Shaping a nanobody against ribosomal protein L7ae

The starting design is a nanobody that lays its CDR3 loop along a strand of 50S ribosomal protein L7ae from unclassified Eubacteriales. All structures and binding effects here are computed, not measured.

Target sequence: MLENKIYSMLSLCQRAGKLCSGSFTCEKAIKNGKCKVLIIAEDVTGNTKPDFENMCKYYKVPMYTFSSKEKLGKYIGKSERAVVGIMDNNFATKIEGMLKQV

Starting nanobody: QVQLVESGGGLVQAGGSLRLACIASGRTFSIGLMAWFRQAPGKEREFVAAIGWITELSYYGESVKGRFTISRDNAKNTVYLQMNRLKPEDTAVYFCAAREKNRSVTDGGSLEYFWGQGTQVTVSS

The two are predicted to dock like this:
Amino acid sequence: MLENKIYSMLSLCQRAGKLCSGSFTCEKAIKNGKCKVLIIAEDVTGNTKPDFENMCKYYKVPMYTFSSKEKLGKYIGKSERAVVGIMDNNFATKIEGMLKQV
Amino acid sequence: QVQLVESGGGLVQAGGSLRLACIASGRTFSIGLMAWFRQAPGKEREFVAAIGWITELSYYGESVKGRFTISRDNAKNTVYLQMNRLKPEDTAVYFCAAREKNRSVTDGGSLEYFWGQGTQVTVSS
Repeated sequence: MLENKIYSMLSLCQRAGKLCSGSFTCEKAIKNGKCKVLIIAEDVTGNTKPDFENMCKYYKVPMYTFSSKEKLGKYIGKSERAVVGIMDNNFATKIEGMLKQV
Repeated sequence: QVQLVESGGGLVQAGGSLRLACIASGRTFSIGLMAWFRQAPGKEREFVAAIGWITELSYYGESVKGRFTISRDNAKNTVYLQMNRLKPEDTAVYFCAAREKNRSVTDGGSLEYFWGQGTQVTVSS
């Protein structure tokens, strides 16, 4: 299934040291140009979603929504994560292609 | 572009069940995900559940896991929320929501939900 492919790629990206996670870390990666694609969970509420939307628009970082906080954390071996960022162009291209389908 | 109409709300005793329905119309082929949110008086709108339009993959808020089930009927463009073992804390206006298939915010995409008008659920003790 397509979702399983996305999770597998996120897991691989994390193991390769090319994924950042958590709001503070992803914010820094966006602002310093290291984040190539940002993913926000579907169940995020409050100001986090509009704050990241504005930030990604300003810094020209593609941004998508996918998964839940629980599942994003699970597949990268961490606690709940509202956001994850892809820091490698090759991973970003492949993952972005799949995200556009969900 | 997408219109959402909720039904099935009402008054129910604690421990009881309700089934909410949300019918989507208009440009339904552009929908990527359908969701339920709720808002109690004086509180922030809270995520309840979501289901993928194509994949039927579901997600649940922590406060409703194991009690609520989201499902869809493809033939009717309808999403359901089965609410079991209801508690007074579940009292809220329940909103159906939909978002389009993913397109990056940098490419003119929106992560905004389209919202229904809401349906009241009241759980008495």

Numbering is sequential along each chain, not an antibody scheme. In CDR3, Asn102, Ser104 and Val105 hydrogen-bond to the backbone of the target's Met63 to Thr65 strand, while Leu111 rests against it. The binder's Arg99 and Lys65 form salt bridges with target Glu42 and Glu70, respectively. CDR1 also meets target Glu42, and CDR2 reaches Glu3, Ser67, Ser68 and Lys71. Each trial modifies the best design so far, called the reference, and is compared with it. Mutations always name binder residues.

1. S104L replaces a CDR3 serine that touches target Pro62 and Tyr64 and hydrogen-bonds to the Met63 backbone. Predicted binding is weaker. Leucine keeps only the Pro62 contact, and the binder's Val105 also loses its backbone bond to Met63. The bulkier side chain probably pushes the loop off the strand.

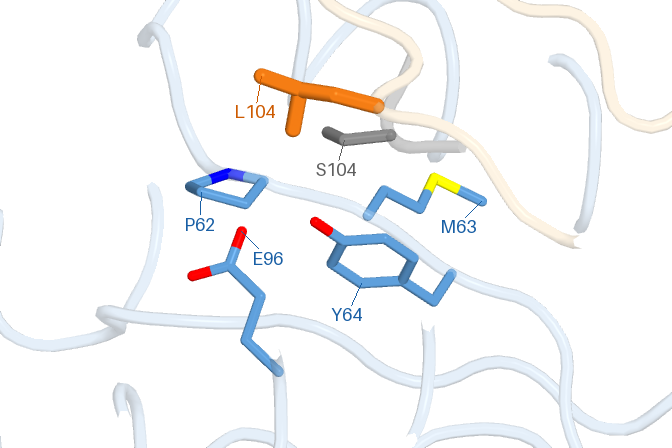
S104L near target Pro62, Met63 and Tyr64, with the old side chain gray, the new one orange and target residues blue. Throughout, dashed lines are the polar contacts of just the one model drawn; some don't hold up in repeat predictions, and the text doesn't count them.

2. Y113R changes a CDR3 tyrosine that grazes target Glu42 and Lys49. The mutation is predicted to be tolerated, with no clear gain, and is not kept. Arginine hydrogen-bonds to the Glu42 backbone but brings positive charge near Lys49, effects that may cancel.

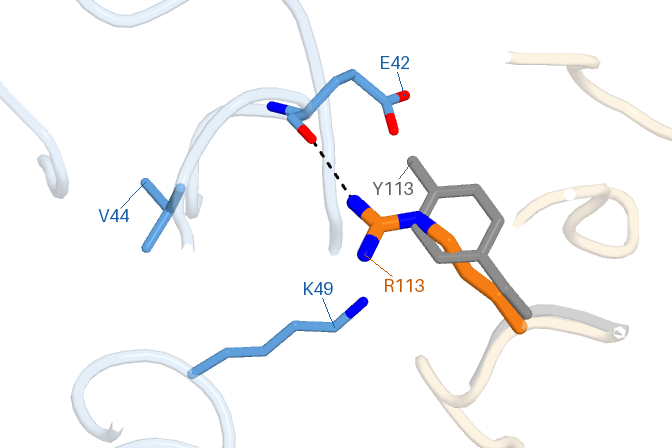
Y113R beside target Glu42, Val44 and Lys49.

3. E56D+Y59L alters CDR2, where Glu56 has no stable contact and Tyr59 lies against target Ser67, Ser68 and Lys71. The modelled interface improves, and this becomes the reference. Leu59 keeps those partners and adds target Glu42. Asp56 and its neighbor Leu57 gain backbone hydrogen bonds with target Glu3, despite the nearness of the two acids. Shorter side chains may seat the loop better, though neither mutation can be credited alone.

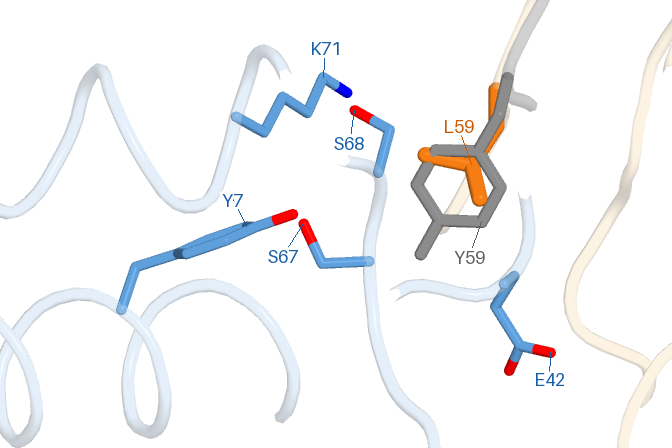
Y59L among target Glu42, Ser67, Ser68 and Lys71.

4. L111H+Y113T changes two CDR3 residues: Leu111 touches target Glu53, Met63, Tyr64 and Thr65, and Tyr113 now hydrogen-bonds to target Glu42. Predicted binding is much weaker. Histidine only brushes Thr65, and threonine finds no lasting partner. A polar ring may suit leucine's site poorly, but losing the aromatic at 113 could matter too.

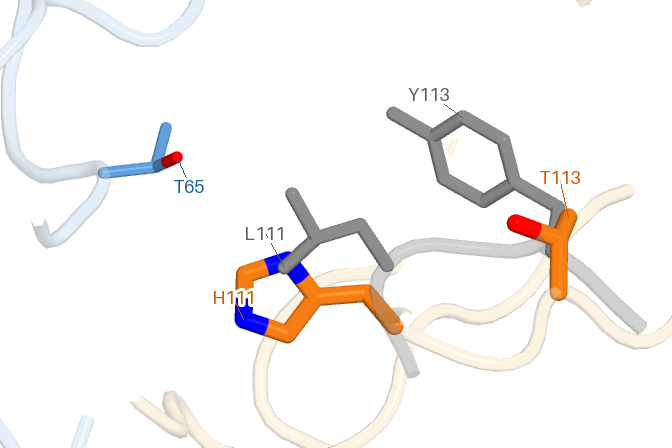
L111H+Y113T near target Thr65, with the old binder overlaid on the new pose.

5. D56E+L59Y+S104A restores the original CDR2 and removes a CDR3 hydroxyl. Asp56 bonds with target Glu3, Leu59 spans target Glu42 and the Ser67 patch, and Ser104 bonds to target Met63. The design is far inferior by the score. The backbone bonds with Glu3 and the contact from 59 to Glu42 disappear, and alanine lacks serine's bond to Met63. Losses in both loops probably contribute.

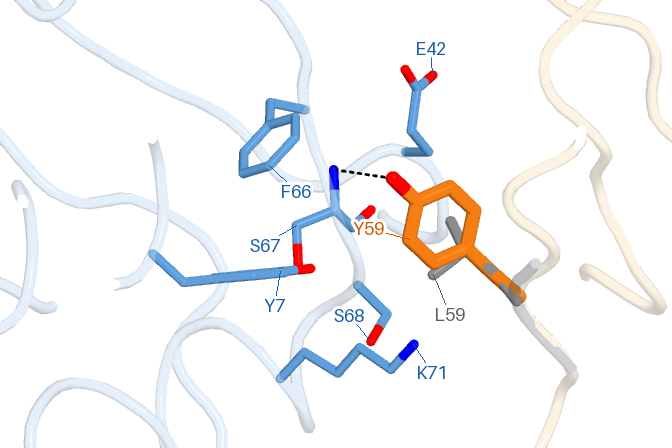
L59Y beside target Glu42, Ser67, Ser68 and Lys71.

6. D56I+L59N+Y113N replaces the aspartate bonded to target Glu3, the leucine on the target's Ser67 patch and the tyrosine bonded to target Glu42. The combination is predicted to be severely damaging. The nanobody cannot be placed reliably, so contacts offer no explanation.

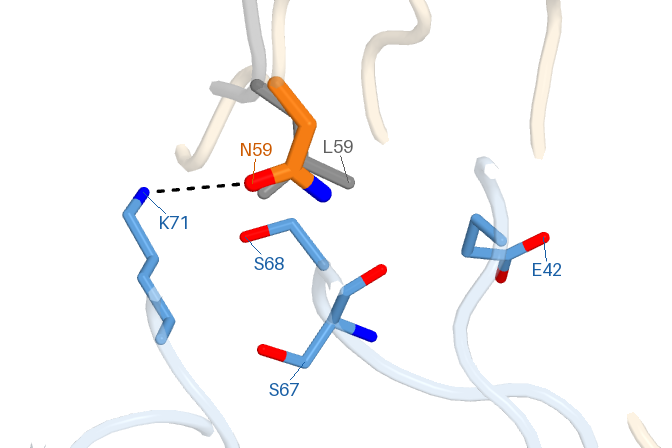
L59N with target Glu42, Ser67, Ser68 and Lys71.

7. L33I swaps the CDR1 leucine resting on target Glu42 for its isomer. The modelled interface deteriorates. Isoleucine still touches Glu42, while the binder's Leu111 loses target Glu53. Branching nearer the backbone may disturb the fit, but the contacts give no clear cause.

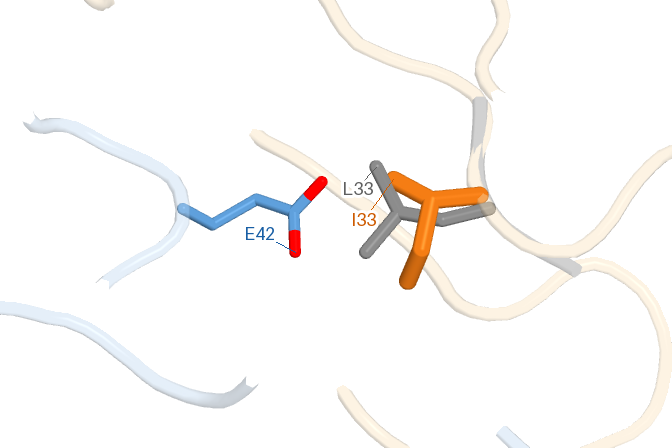
L33I next to target Glu42.

8. N102T changes a CDR3 asparagine that lies against target Tyr64 and hydrogen-bonds to the target backbone at Thr65, Leu99 and Val102. Predicted binding is far weaker. Threonine touches Tyr64 and Val102 and keeps a backbone-to-backbone bond with the latter, but the side-chain bonds vanish. It probably lacks the reach and geometry with which the amide ties the strand to the target's last helix.

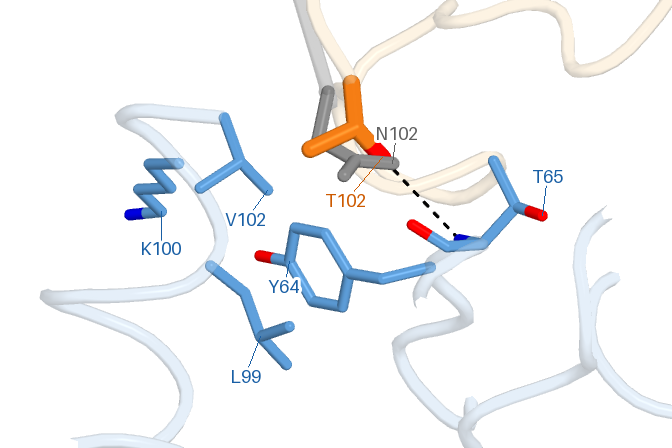
N102T among target Tyr64, Thr65, Leu99 and Val102.

9. L33F+D56S enlarges the leucine on target Glu42 and removes the charge from the aspartate bonded to target Glu3. The pair is predicted to be strongly damaging. Phenylalanine still meets Glu42, and serine hydrogen-bonds to Glu3 without repulsion, so the contacts leave this result unexplained.

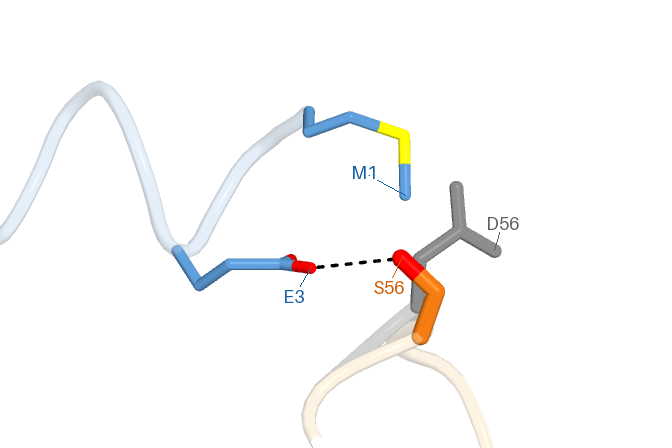
D56S near target Met1 and Glu3.

10. Y113F removes the hydroxyl from the CDR3 tyrosine that hydrogen-bonds to target Glu42. Predicted binding is stronger, and Phe113 joins the reference. The ring only skims target Glu42 and Lys49. Perhaps the old hydrogen bond did not repay the cost of taking a polar group out of water, although no new contact accounts for the gain.

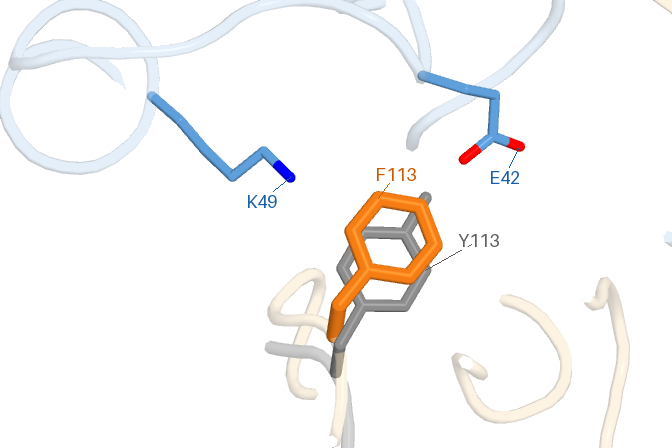
Y113F near target Glu42 and Lys49.

11. L111I reshapes a leucine that covers target Met63, Tyr64 and Thr65 and has a backbone hydrogen bond with target Lys49. The design is about level by the score, so the reference stands. Isoleucine nestles against Lys49, Met63 and Thr65, suggesting that either aliphatic shape can fill this site.

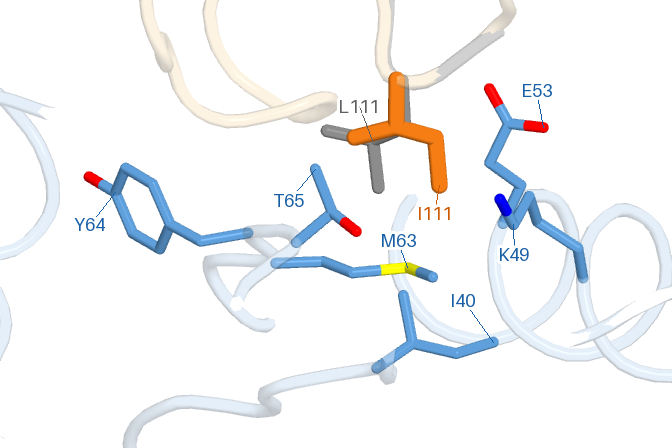
L111I among target Lys49, Met63, Tyr64 and Thr65.

12. K101R+L111I+E112Y changes CDR3, where Lys101 grazes target Val102, Leu111 covers the strand and Glu112 sits near the like-charged target Glu53. The set is predicted to be advantageous, and all three are carried forward. Tyr112 leans on target Lys49 and Glu53 and hydrogen-bonds to the latter, while Arg101 remains peripheral. Trading repulsion for a bond is a plausible reason, since L111I alone changes little, but E112Y is not tested separately.

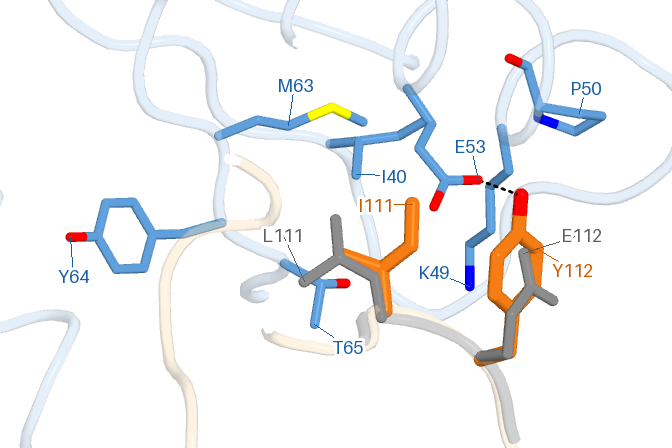
L111I+E112Y beside target Lys49, Glu53, Met63 and Thr65.

13. L33N+N102Q+S104F replaces the leucine on target Glu42 and the two side chains bonded to the target backbone at Thr65 and Met63. The result is greatly inferior by the score. No dependable bound arrangement emerges. Enlarging two residues that grip the strand could be responsible, but the three effects cannot be separated.

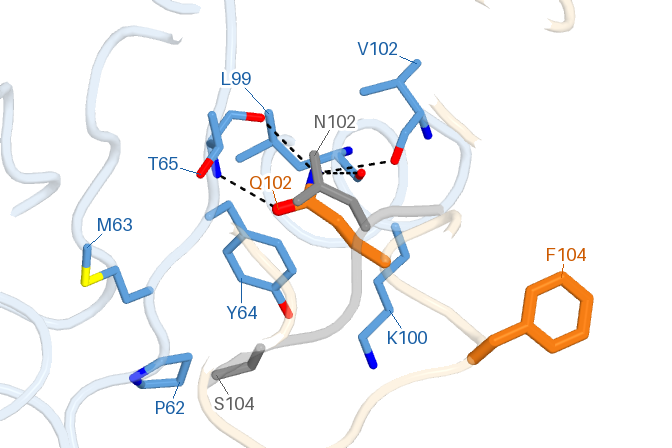
N102Q+S104F with target Pro62, Met63, Tyr64 and Thr65.

14. I111L+Y112E+F113Y returns three CDR3 residues to their starting identities. Ile111 touches target Lys49, Met63 and Thr65, Tyr112 bonds to target Glu53, and Phe113 rests on target Glu42. The modelled interface deteriorates. Leu111 and Tyr113 add hydrogen bonds, but Glu112 again faces Glu53. Extra bonds apparently do not offset the restored charge and hydroxyl.

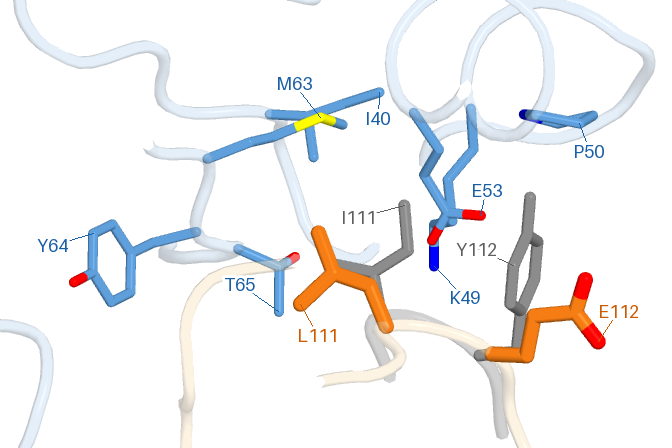
I111L+Y112E near target Lys49, Glu53, Met63 and Thr65.

15. N102Q adds one methylene to the asparagine that touches target Tyr64 and bonds to the Thr65 and Leu99 backbones. Predicted binding is much weaker. Glutamine holds Thr65 but loses Leu99, and binder residues 111 to 113 each shed a contact. Taken with N102T, this suggests that the site needs both the amide and its exact reach.

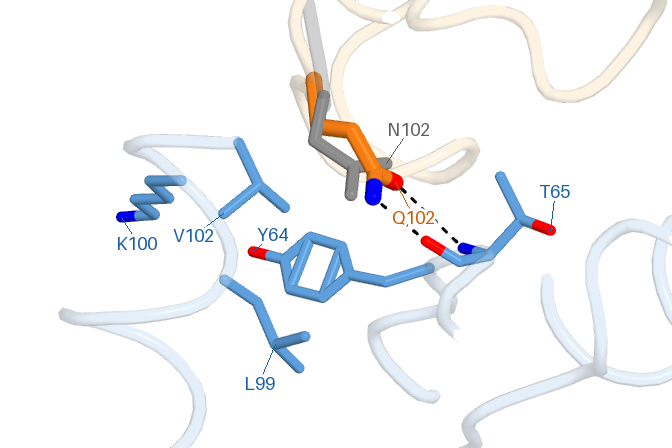
N102Q among target Tyr64, Thr65, Leu99 and Val102.

16. F113L exchanges the ring lying on target Glu42 for an aliphatic side chain. The modelled interface deteriorates sharply. Leucine makes no stable contact, the binder's Leu33 and Arg99 stop packing against Glu42, and its Leu59 leaves target Lys71. The ring may brace these neighbors. Since arginine is tolerated here in trial 2, size or reach may matter more than aromaticity.

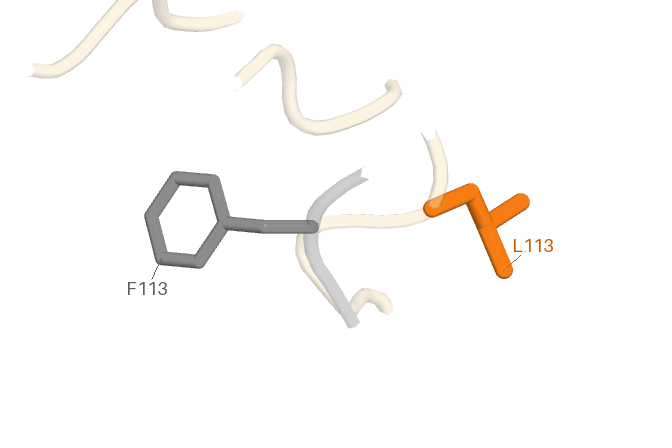
F113L with the old binder overlaid on the new pose and no target residue within drawing range.

17. R103N replaces a CDR3 arginine in only glancing contact with target Met63 and Tyr64. The mutation is predicted to be damaging. Asparagine touches them just as lightly, while the binder's Tyr112 loses target Lys49. Direct contacts explain little, and arginine may instead support the loop's shape.

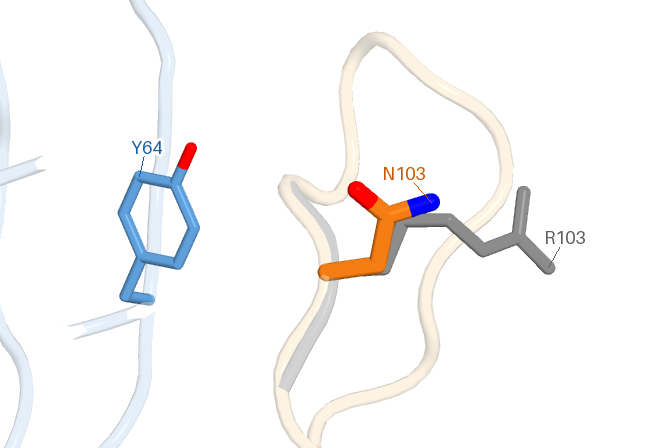
R103N near target Tyr64.

The best design comes from trial 12 and carries E56D+Y59L+K101R+L111I+E112Y+Y113F. Its predicted binding is far stronger than that of the starting design, and its interface is modelled with confidence.

Final nanobody: QVQLVESGGGLVQAGGSLRLACIASGRTFSIGLMAWFRQAPGKEREFVAAIGWITDLSLYGESVKGRFTISRDNAKNTVYLQMNRLKPEDTAVYFCAARERNRSVTDGGSIYFFWGQGTQVTVSS

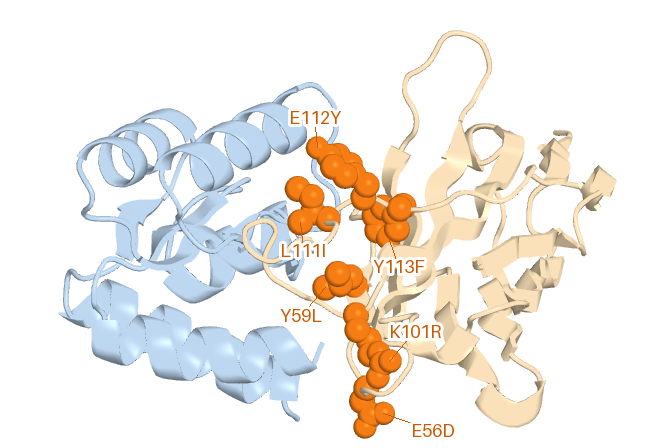
The final complex, with the target pale blue, the binder pale orange and side chains that differ from the start as orange spheres.

The predictions favor a binder whose CDR3 fits closely along the target's Met63 to Thr65 strand. That means asparagine at 102 and a small hydrogen-bonding serine at 104, with Val105 pairing backbone to backbone and leucine or isoleucine at 111. Near target Lys49 and Glu53, the favored design has a neutral tyrosine at 112 in place of an acid. Around target Glu42, it has Leu33, the Arg99 salt bridge and a large side chain at 113, preferably phenylalanine. In CDR2, Asp56 and Leu59 are favored as a pair.

The predictions argue against changing the reach of binder residue 102, adding bulk at 104, putting isoleucine at 33, or shortening 103 or 113. Even side chains that hardly meet the target can matter, and an added hydrogen bond does not by itself make predicted binding stronger.